Designing a minibinder against an Actinomycetes glyoxalase

The binder covers a largely nonpolar surface of this Actinomycetes glyoxalase, where loops bearing alanine, valine and aromatic residues meet strands that carry both hydrophobic and charged side chains. It is a 63-residue minibinder that reaches this surface with two helices and nearby loops. All structures and effects described here are computational predictions, judged at the binding interface, and none is measured.

Target sequence: MERVLGVGGYVQRAADPAALTAWYRDCLGLDADDDGLWRQQTGPTVFAAFDSGNDHFGSRSQGTMLGFRVRDLDAVPDQLSAEGADVTGETQDMAGVGRFGRVTDPEGNRVELWQPA

Starting binder: GDEELRELERLFRENEEQAKEQGYDVTFTYDPDKGKLYIASNKNLPPDIVSAGFILVLQYLEQ

Modelled complex:
């Protein structure tokens, strides 16, 4: 049985793709090269399906939600503020797992941030 | 082994208690014979609570 090896890409629609790409680069440090290739650091990835009635993704039009690993979740608000981005959001501390936070990108997509324990 | 499974279950209970403080009644159950995580709740869960269950199982399996 052939099996997928991992996630090789994430692509999404945007009203302003160039501005959205710059936001992820400047606010979250997503260091993709000029061809859009991002060599992410190794680590676990959660894949889970949620019921279609679940509205915790911020908007029902958002069918998927990105979760990024970060080294220092507490540093992210300053990075966002420097770019004029929304810095509001509660963090959750999960025993044995780490800390989670959330941010909304300029297109209204909710993004989760995970600082592993 | 048995020590790792007990630690997984301890962390499940702790995370369930933390979720309850946030207003979510969740139960995590892992069946090591089937290799399946079961997450039960009476309402829609935020992604971080669901992710915590998967991450704990992954940590258990990688020991």
């Amino acid at each position: 049985m052939e099996r997928v090896l991992g996630v090789g890409g994430y692509v999404q629609r945007a009203a302003d793709p160039a501005a959205l790409t710059a936001w992820y680069r400047d606010c979250l440090g997503l260091d993709a090269d000029d061809d859009g290739l991002w060599r992410q650091q190794t680590g676990p990835t959660v894949f889970a399906a949620f019921d279609s009635g679940n509205d915790h993704f911020g908007s029902r039009s958002q069918g998927t939600m990105l979760g990024f690993r970060v080294r220092d979740l507490d540093a992210v608000p300053d990075q966002l503020s420097a770019e004029g981005a929304d810095v509001t959001g509660e963090t959750q501390d999960m025993a044995g797992v780490g800390r989670f936070g959330r941010v909304t990108d300029p297109e209204g997509n909710r993004v989760e941030l995970w600082q592993p324990a | 082994g048995d020590e790792e499974l007990r630690e997984l279950e301890r962390l499940f209970r702790e995370n369930e208690e933390q979720a309850k403080e946030q207003g979510y009644d969740v139960t995590f159950t892992y069946d090591p014979d089937k290799g399946k995580l079961y997450i039960a709740s009476n309402k829609n869960l935020p992604p971080d609570i669901v992710s915590a269950g998967f991450i704990l199982v992954l940590q258990y399996l990688e020991q």

Each candidate adds mutations to the current lead, the best design so far, which at first is the starting binder. Mutations always refer to the binder.

1. What happens with E3A and Q18I in the first helix, together with N44F in a loop?

Result: Predicted affinity rises, and this candidate becomes the current lead. Binder Ile18 trades glutamine's hydrogen bonds to the backbone of target Asp93 and Ala95 for packing against Met94 and Ala95. Binder Phe44 gives up a hydrogen bond to target Gly53 but lies against Asp51, Gly53 and Asn54, keeping its backbone bond to His56. Binder position 3 makes no lasting contact before or after. Broader packing may outweigh the lost bonds, though no single mutation can be credited.

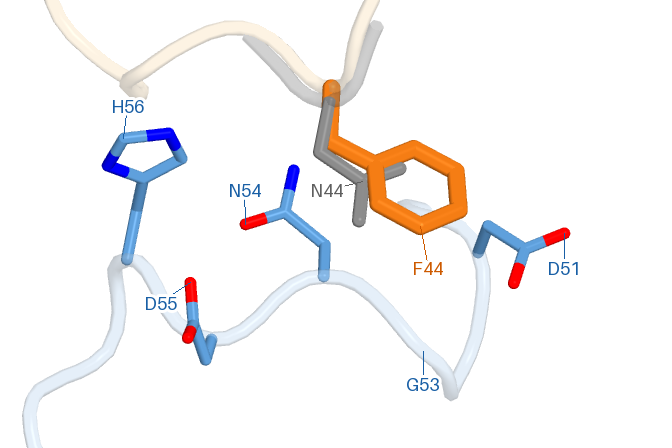
N44F, with the old side chain in gray, the new one in orange, and target residues including Asp51, Gly53, Asn54 and His56 in blue. Dashes in these pictures mark polar contacts in a single prediction; the text goes by what most predictions agree on, which may be fewer bonds.

2. How does the current lead respond to N15M, F44Y and F54Y?

Result: Predicted affinity falls sharply, and no reliable bound arrangement emerges. In the current lead, first-helix Asn15 hydrogen-bonds to the backbone of target Ala95, which a methionine side chain cannot do. The tyrosines add hydroxyls where binder Phe44 meets the target's Asn54 loop and binder Phe54 meets target Val46 and Ala48. Any of these changes could be responsible.

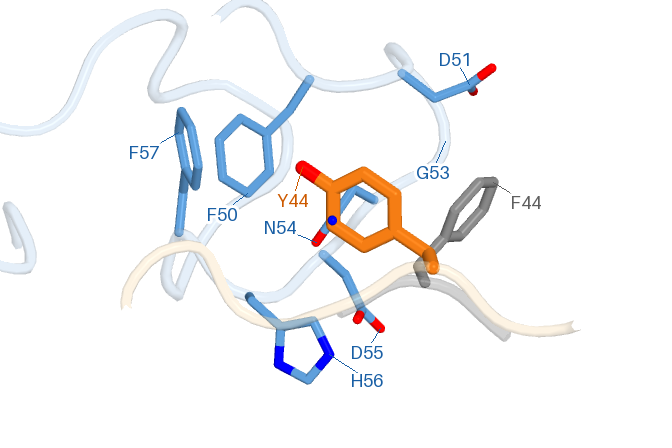
F44Y, overlaid on the earlier design's pose, near target Asp51, Gly53, Asn54 and His56.

3. What does A52E, in the second helix, do alone?

Result: It is expected to reduce affinity greatly. Binder Ala52 rests against target Met94 and Val97, and with glutamate there the binder cannot be placed with confidence. A larger, charged side chain probably fits poorly in this nonpolar spot.

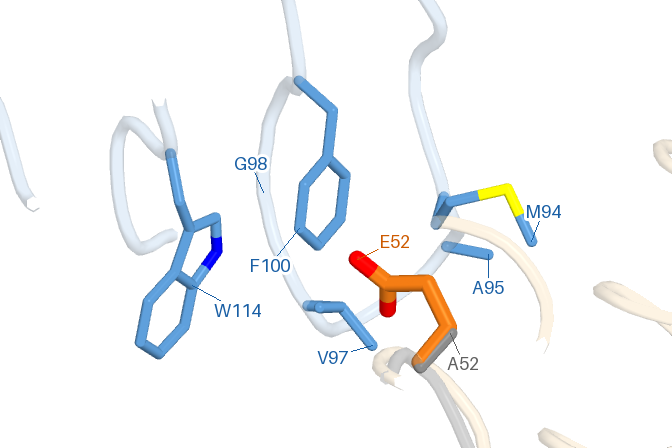
A52E, superimposed on the earlier pose, with target Met94, Val97 and Phe100.

4. How do I18M, F44S and I55M fare together?

Result: The candidate comes out far behind in the prediction, with its binding geometry uncertain. Serine removes the binder's ring at position 44. Flexible methionines replace binder Ile18 and Ile55, the latter a second-helix residue seated against target Val46, Val97 and Trp114. Poorer packing is plausible at any of these sites.

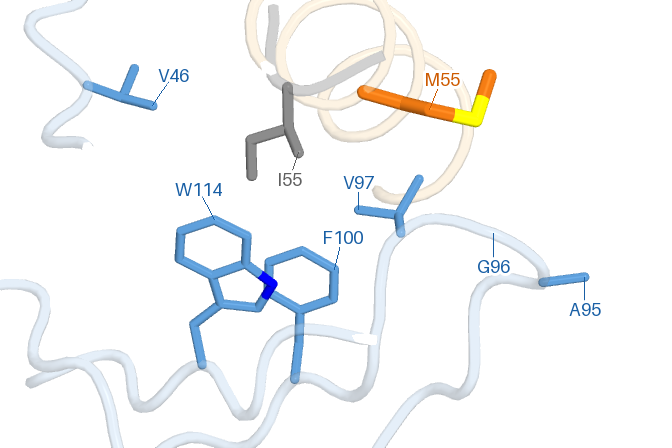
I55M beside target Val46, Val97 and Trp114.

5. What follows from I49L and F54M in the second helix?

Result: Predicted affinity is essentially unchanged, so the current lead stays. Binder Leu49 packs against target Met94, which isoleucine only grazes, and binder Met54 keeps phenylalanine's contacts with target Val46 and Ala48. Elsewhere the binder gains contact with target Gly96 and loses packing between its Asp48 and target Gln92. These nonpolar exchanges appear to be tolerated as a pair.

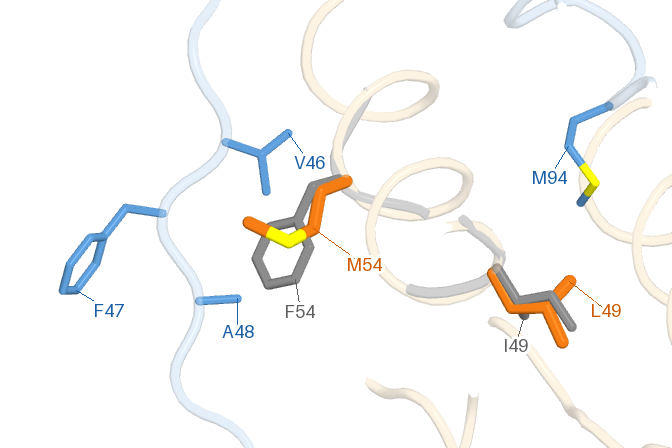
F54M and I49L with target Val46, Ala48 and Met94.

6. What is the effect of pairing N15M with I55Y?

Result: Predicted affinity falls steeply, and the model offers no dependable complex. Methionine cannot supply binder Asn15's hydrogen bond to target Ala95, while tyrosine brings a bulky ring to where binder Ile55 meets target Val46, Val97 and Trp114. Either could account for the loss.

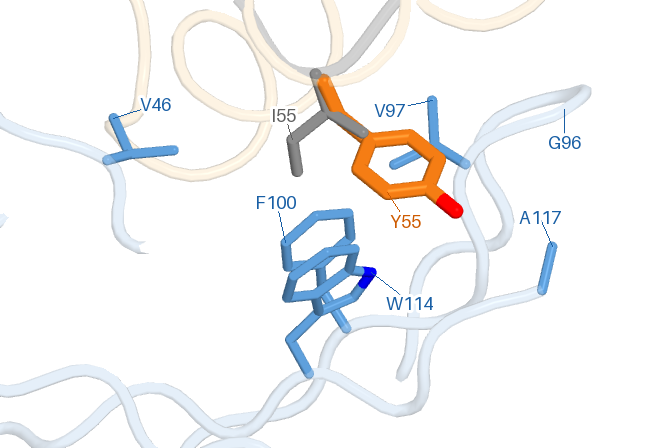
I55Y, laid over the earlier pose, among target Val46, Val97, Phe100 and Trp114.

7. Where do the second-helix mutations V50L and A52V leave the design?

Result: It comes out behind in the prediction. Binder Leu50 still touches target Phe50, and binder Val52 still touches target Met94 and Val97. However, binder Pro47 loses target Phe57, and binder Asp48 loses target Gln92. The added bulk may shift the start of the helix without reaching new partners.

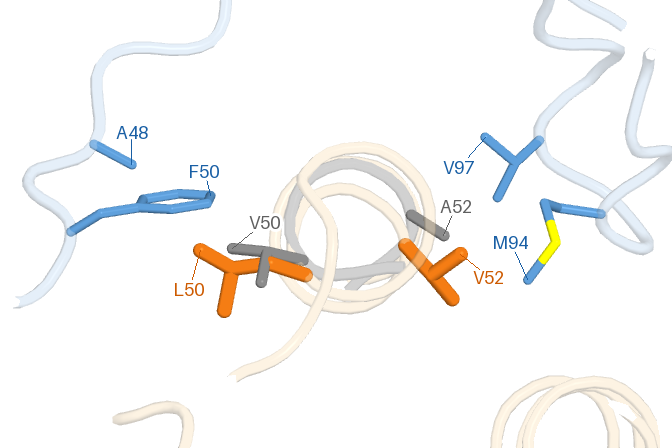
A52V and V50L with target Ala48, Phe50, Met94 and Val97.

8. What about Y24R and F44I in the loops, plus P47L at the start of the second helix?

Result: Together they are expected to reduce affinity severely, and the new contacts cannot be established. In the current lead, Tyr24 leans on target His56, Phe44 covers the target's Asn54 loop, and Pro47 nestles among target Phe50, Phe57 and Met65. Replacing all these rings may disrupt the fit along this side of the site.

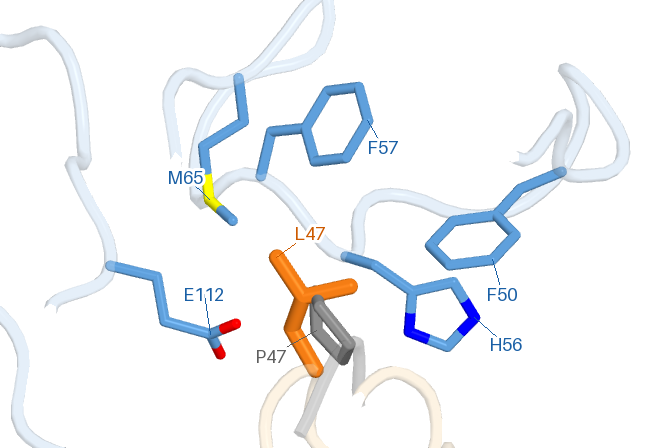
P47L near target Phe50, His56, Phe57 and Met65.

9. How does a candidate with L11N in the first helix and V50K in the second compare?

Result: It comes out far behind in the prediction, without a trustworthy placement. Binder Leu11 ordinarily contacts target Ala95, and binder Val50 contacts target Phe50. A polar amide and a charged amine probably make poor substitutes against these nonpolar partners, though their effects cannot be separated.

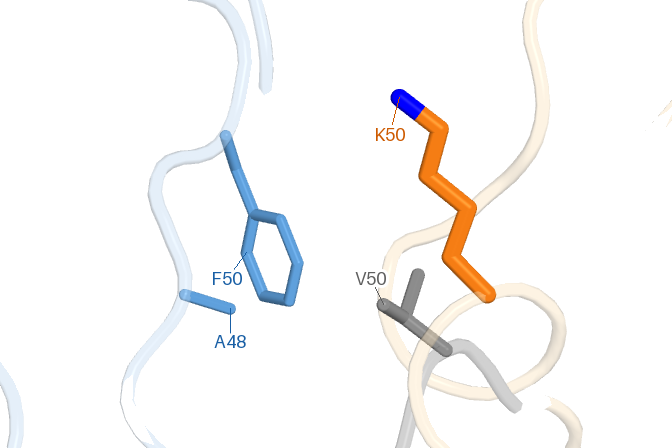
V50K next to target Ala48 and Phe50.

10. What do N15V and Q22L, both in the first helix, bring?

Result: Predicted affinity falls a long way, and the bound position is unresolved. Binder Gln22 only brushes target Gln92, whereas binder Asn15 packs against target Met94 and hydrogen-bonds to Ala95. Valine's inability to make that bond is a likely cause, but Q22L may contribute.

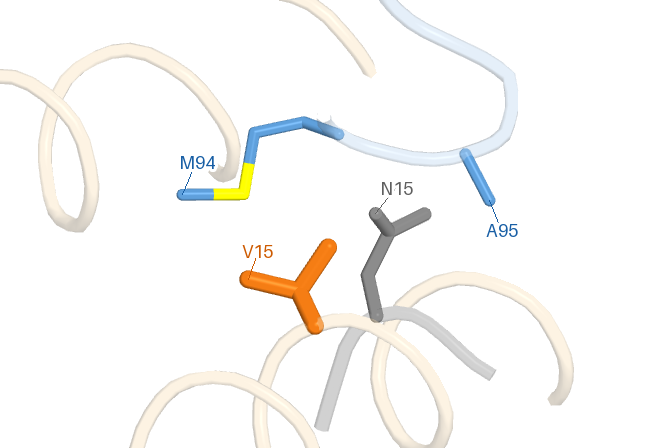
N15V beside target Met94 and Ala95.

11. What happens when I18V accompanies I55Y?

Result: The pair is expected to reduce affinity greatly, and it yields no convincing complex. Valine shortens the binder side chain lying against target Met94 and Ala95. Tyrosine may crowd target Val46, Val97 and Trp114, an inference that also fits candidate 6, although neither candidate isolates it.

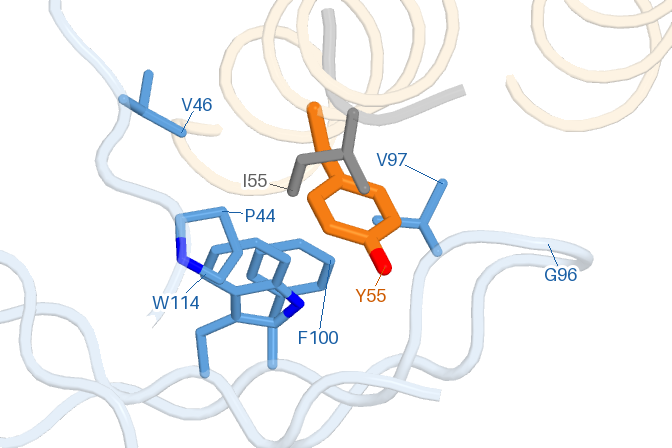
I55Y with target Pro44, Val46, Val97 and Trp114.

12. How does I55L fare by itself?

Result: Predicted affinity falls sharply, and the binder has no well-defined position. Leucine matches isoleucine in size and is similarly nonpolar, but it branches one carbon farther from the backbone. The target patch of Val46, Val97 and Trp114 therefore seems to select for shape as well as hydrophobicity.

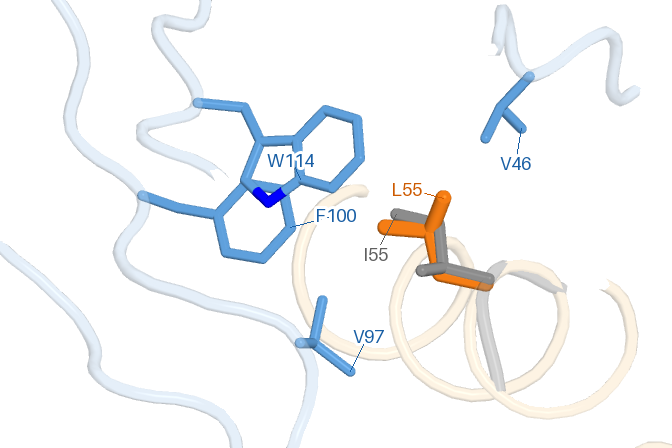
I55L, overlaid on the earlier pose, with target Val46, Val97, Phe100 and Trp114.

13. What comes of combining S51H and A52V in the second helix?

Result: The candidate comes out behind in the prediction. Binder His51 keeps serine's contact with target Phe100, reaches Val46 and hydrogen-bonds to Glu112, while binder Val52 retains alanine's partners. Yet binder Asn15, Pro47 and Asp48 lose packing against target Met94, Phe57 and Gln92, respectively. The Phe57 and Gln92 losses also occur in candidate 7, which casts suspicion on the shared A52V.

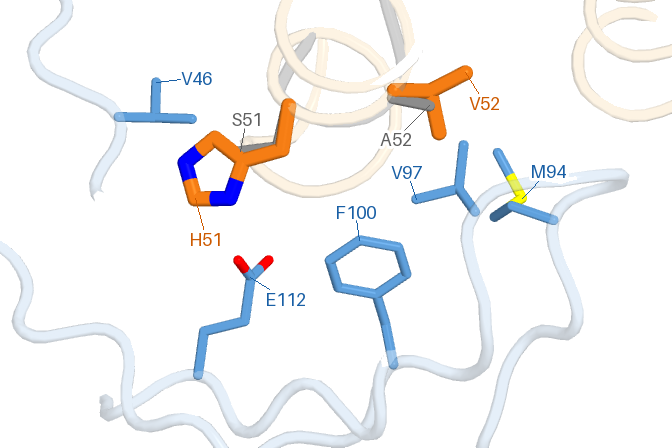
S51H and A52V among target Val46, Met94, Val97, Phe100 and Glu112.

14. What does the single mutation N15S do?

Result: It is expected to reduce affinity greatly, leaving the binding mode in doubt. Serine is polar but shorter than asparagine. It probably cannot reproduce both the hydrogen bond to the backbone of target Ala95 and the packing against Met94 and Ala95.

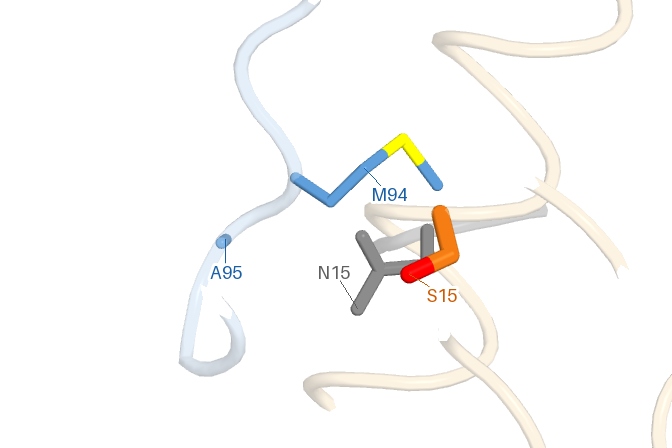
N15S alongside target Met94 and Ala95.

15. What does the single mutation F54I do?

Result: It is expected to enhance affinity and is carried into the current lead. Binder Ile54 keeps phenylalanine's contact with target Val46 but no longer reaches Ala48, so the contacts do not explain the gain. A compact, branched side chain may fit Val46 better than a ring or the methionine of candidate 5.

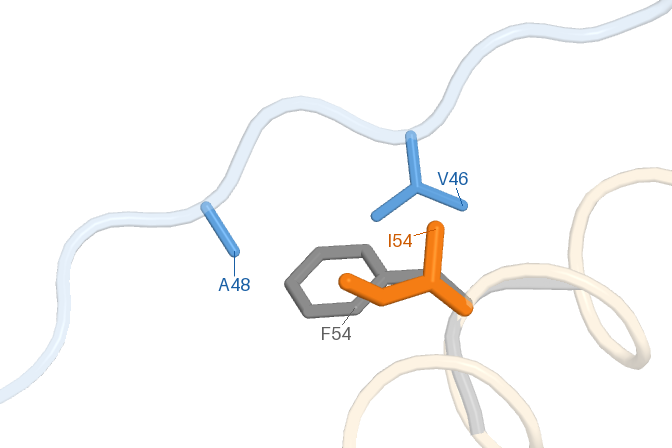
F54I beside target Val46 and Ala48.

16. How do E14L in the first helix and D48Y in the second affect the design?

Result: The candidate comes out ahead in the prediction and becomes the current lead. Binder Leu14 touches target Ala95, as glutamate does. Binder Tyr48 keeps contact with target Gln92 and Phe100 and adds Met94. It gives up aspartate's salt bridge to target Arg102 and a backbone hydrogen bond to Glu112, but it also removes a negative charge close to Glu112. Added packing and relieved repulsion may outweigh those losses, although E14L could share the credit.

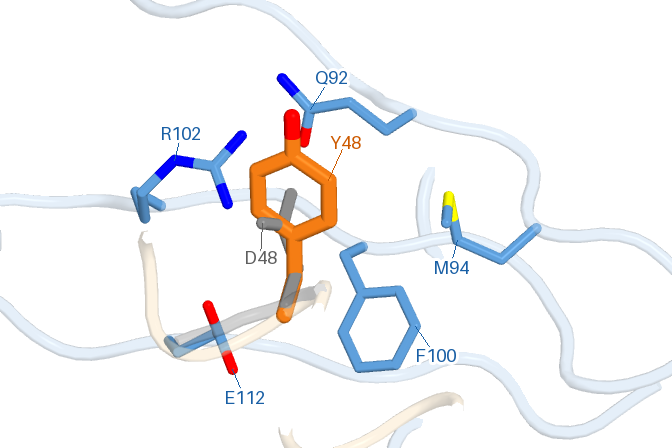
D48Y with target Gln92, Met94, Phe100, Arg102 and Glu112.

17. What is the effect of N15F with F44L?

Result: Predicted affinity falls steeply. Binder Phe15 packs against target Met94, Ala95 and now Val97, but lacks the hydrogen bond to Ala95. Binder Leu44 keeps phenylalanine's partners. Although binder Pro47 gains target His56, binder Leu14 and Ile18 lose target Ala95, and binder Ser51 loses target Phe100. The ring at position 15 may pry the first helix away, though F44L cannot be ruled out.

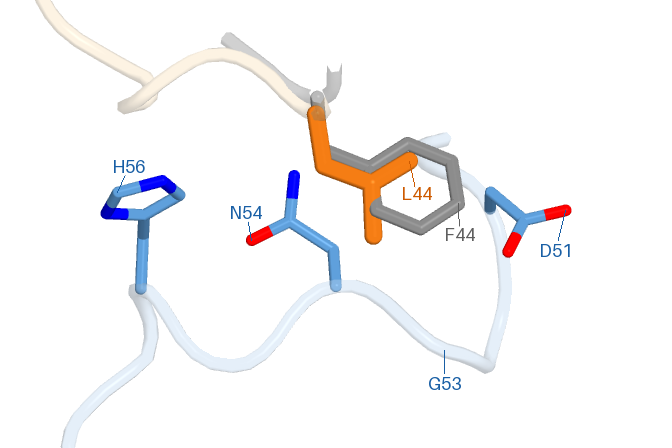
F44L near target Asp51, Gly53, Asn54 and His56.

The best design overall is candidate 16, which carries E3A, E14L, Q18I, N44F, D48Y and F54I. It comes out far ahead of the starting binder in the prediction, and its interface is modelled with confidence.

Final binder: GDAELRELERLFRLNEEIAKEQGYDVTFTYDPDKGKLYIASNKFLPPYIVSAGIILVLQYLEQ

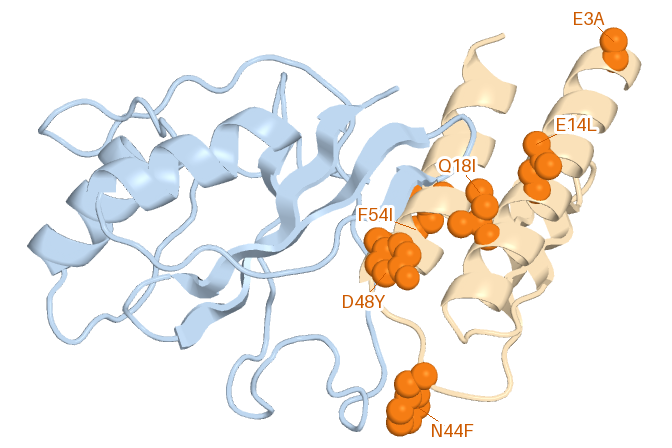
The whole final complex, with the target in pale blue, the binder in pale orange and side chains that differ from the start as orange spheres.

Against this target, the predictions favor closely fitted nonpolar packing around a well-placed hydrogen bond. On the binder's first helix, that means Asn15 bonding to the backbone of target Ala95, flanked by Leu11, Leu14 and Ile18. On the second helix, they favor small Ala52 against target Met94 and Val97, branched Ile54 against Val46, and Ile55 against Val46, Val97 and Trp114. Single mutations support the choices at binder positions 15, 52, 54 and 55. Support comes only from combined mutations for the first helix's nonpolar residues, aromatic Phe44 on the target's Asn54 loop, Pro47 and Val50 by target Phe50, and uncharged Tyr48 by target Phe100.

The predictions argue against replacing binder Asn15 or Ile55, even with similar residues, and against charge or, less certainly, extra bulk at position 52. They also suggest caution with polar or charged side chains at binder positions 11 and 50, and with larger residues that gain local contacts while others are lost across the interface.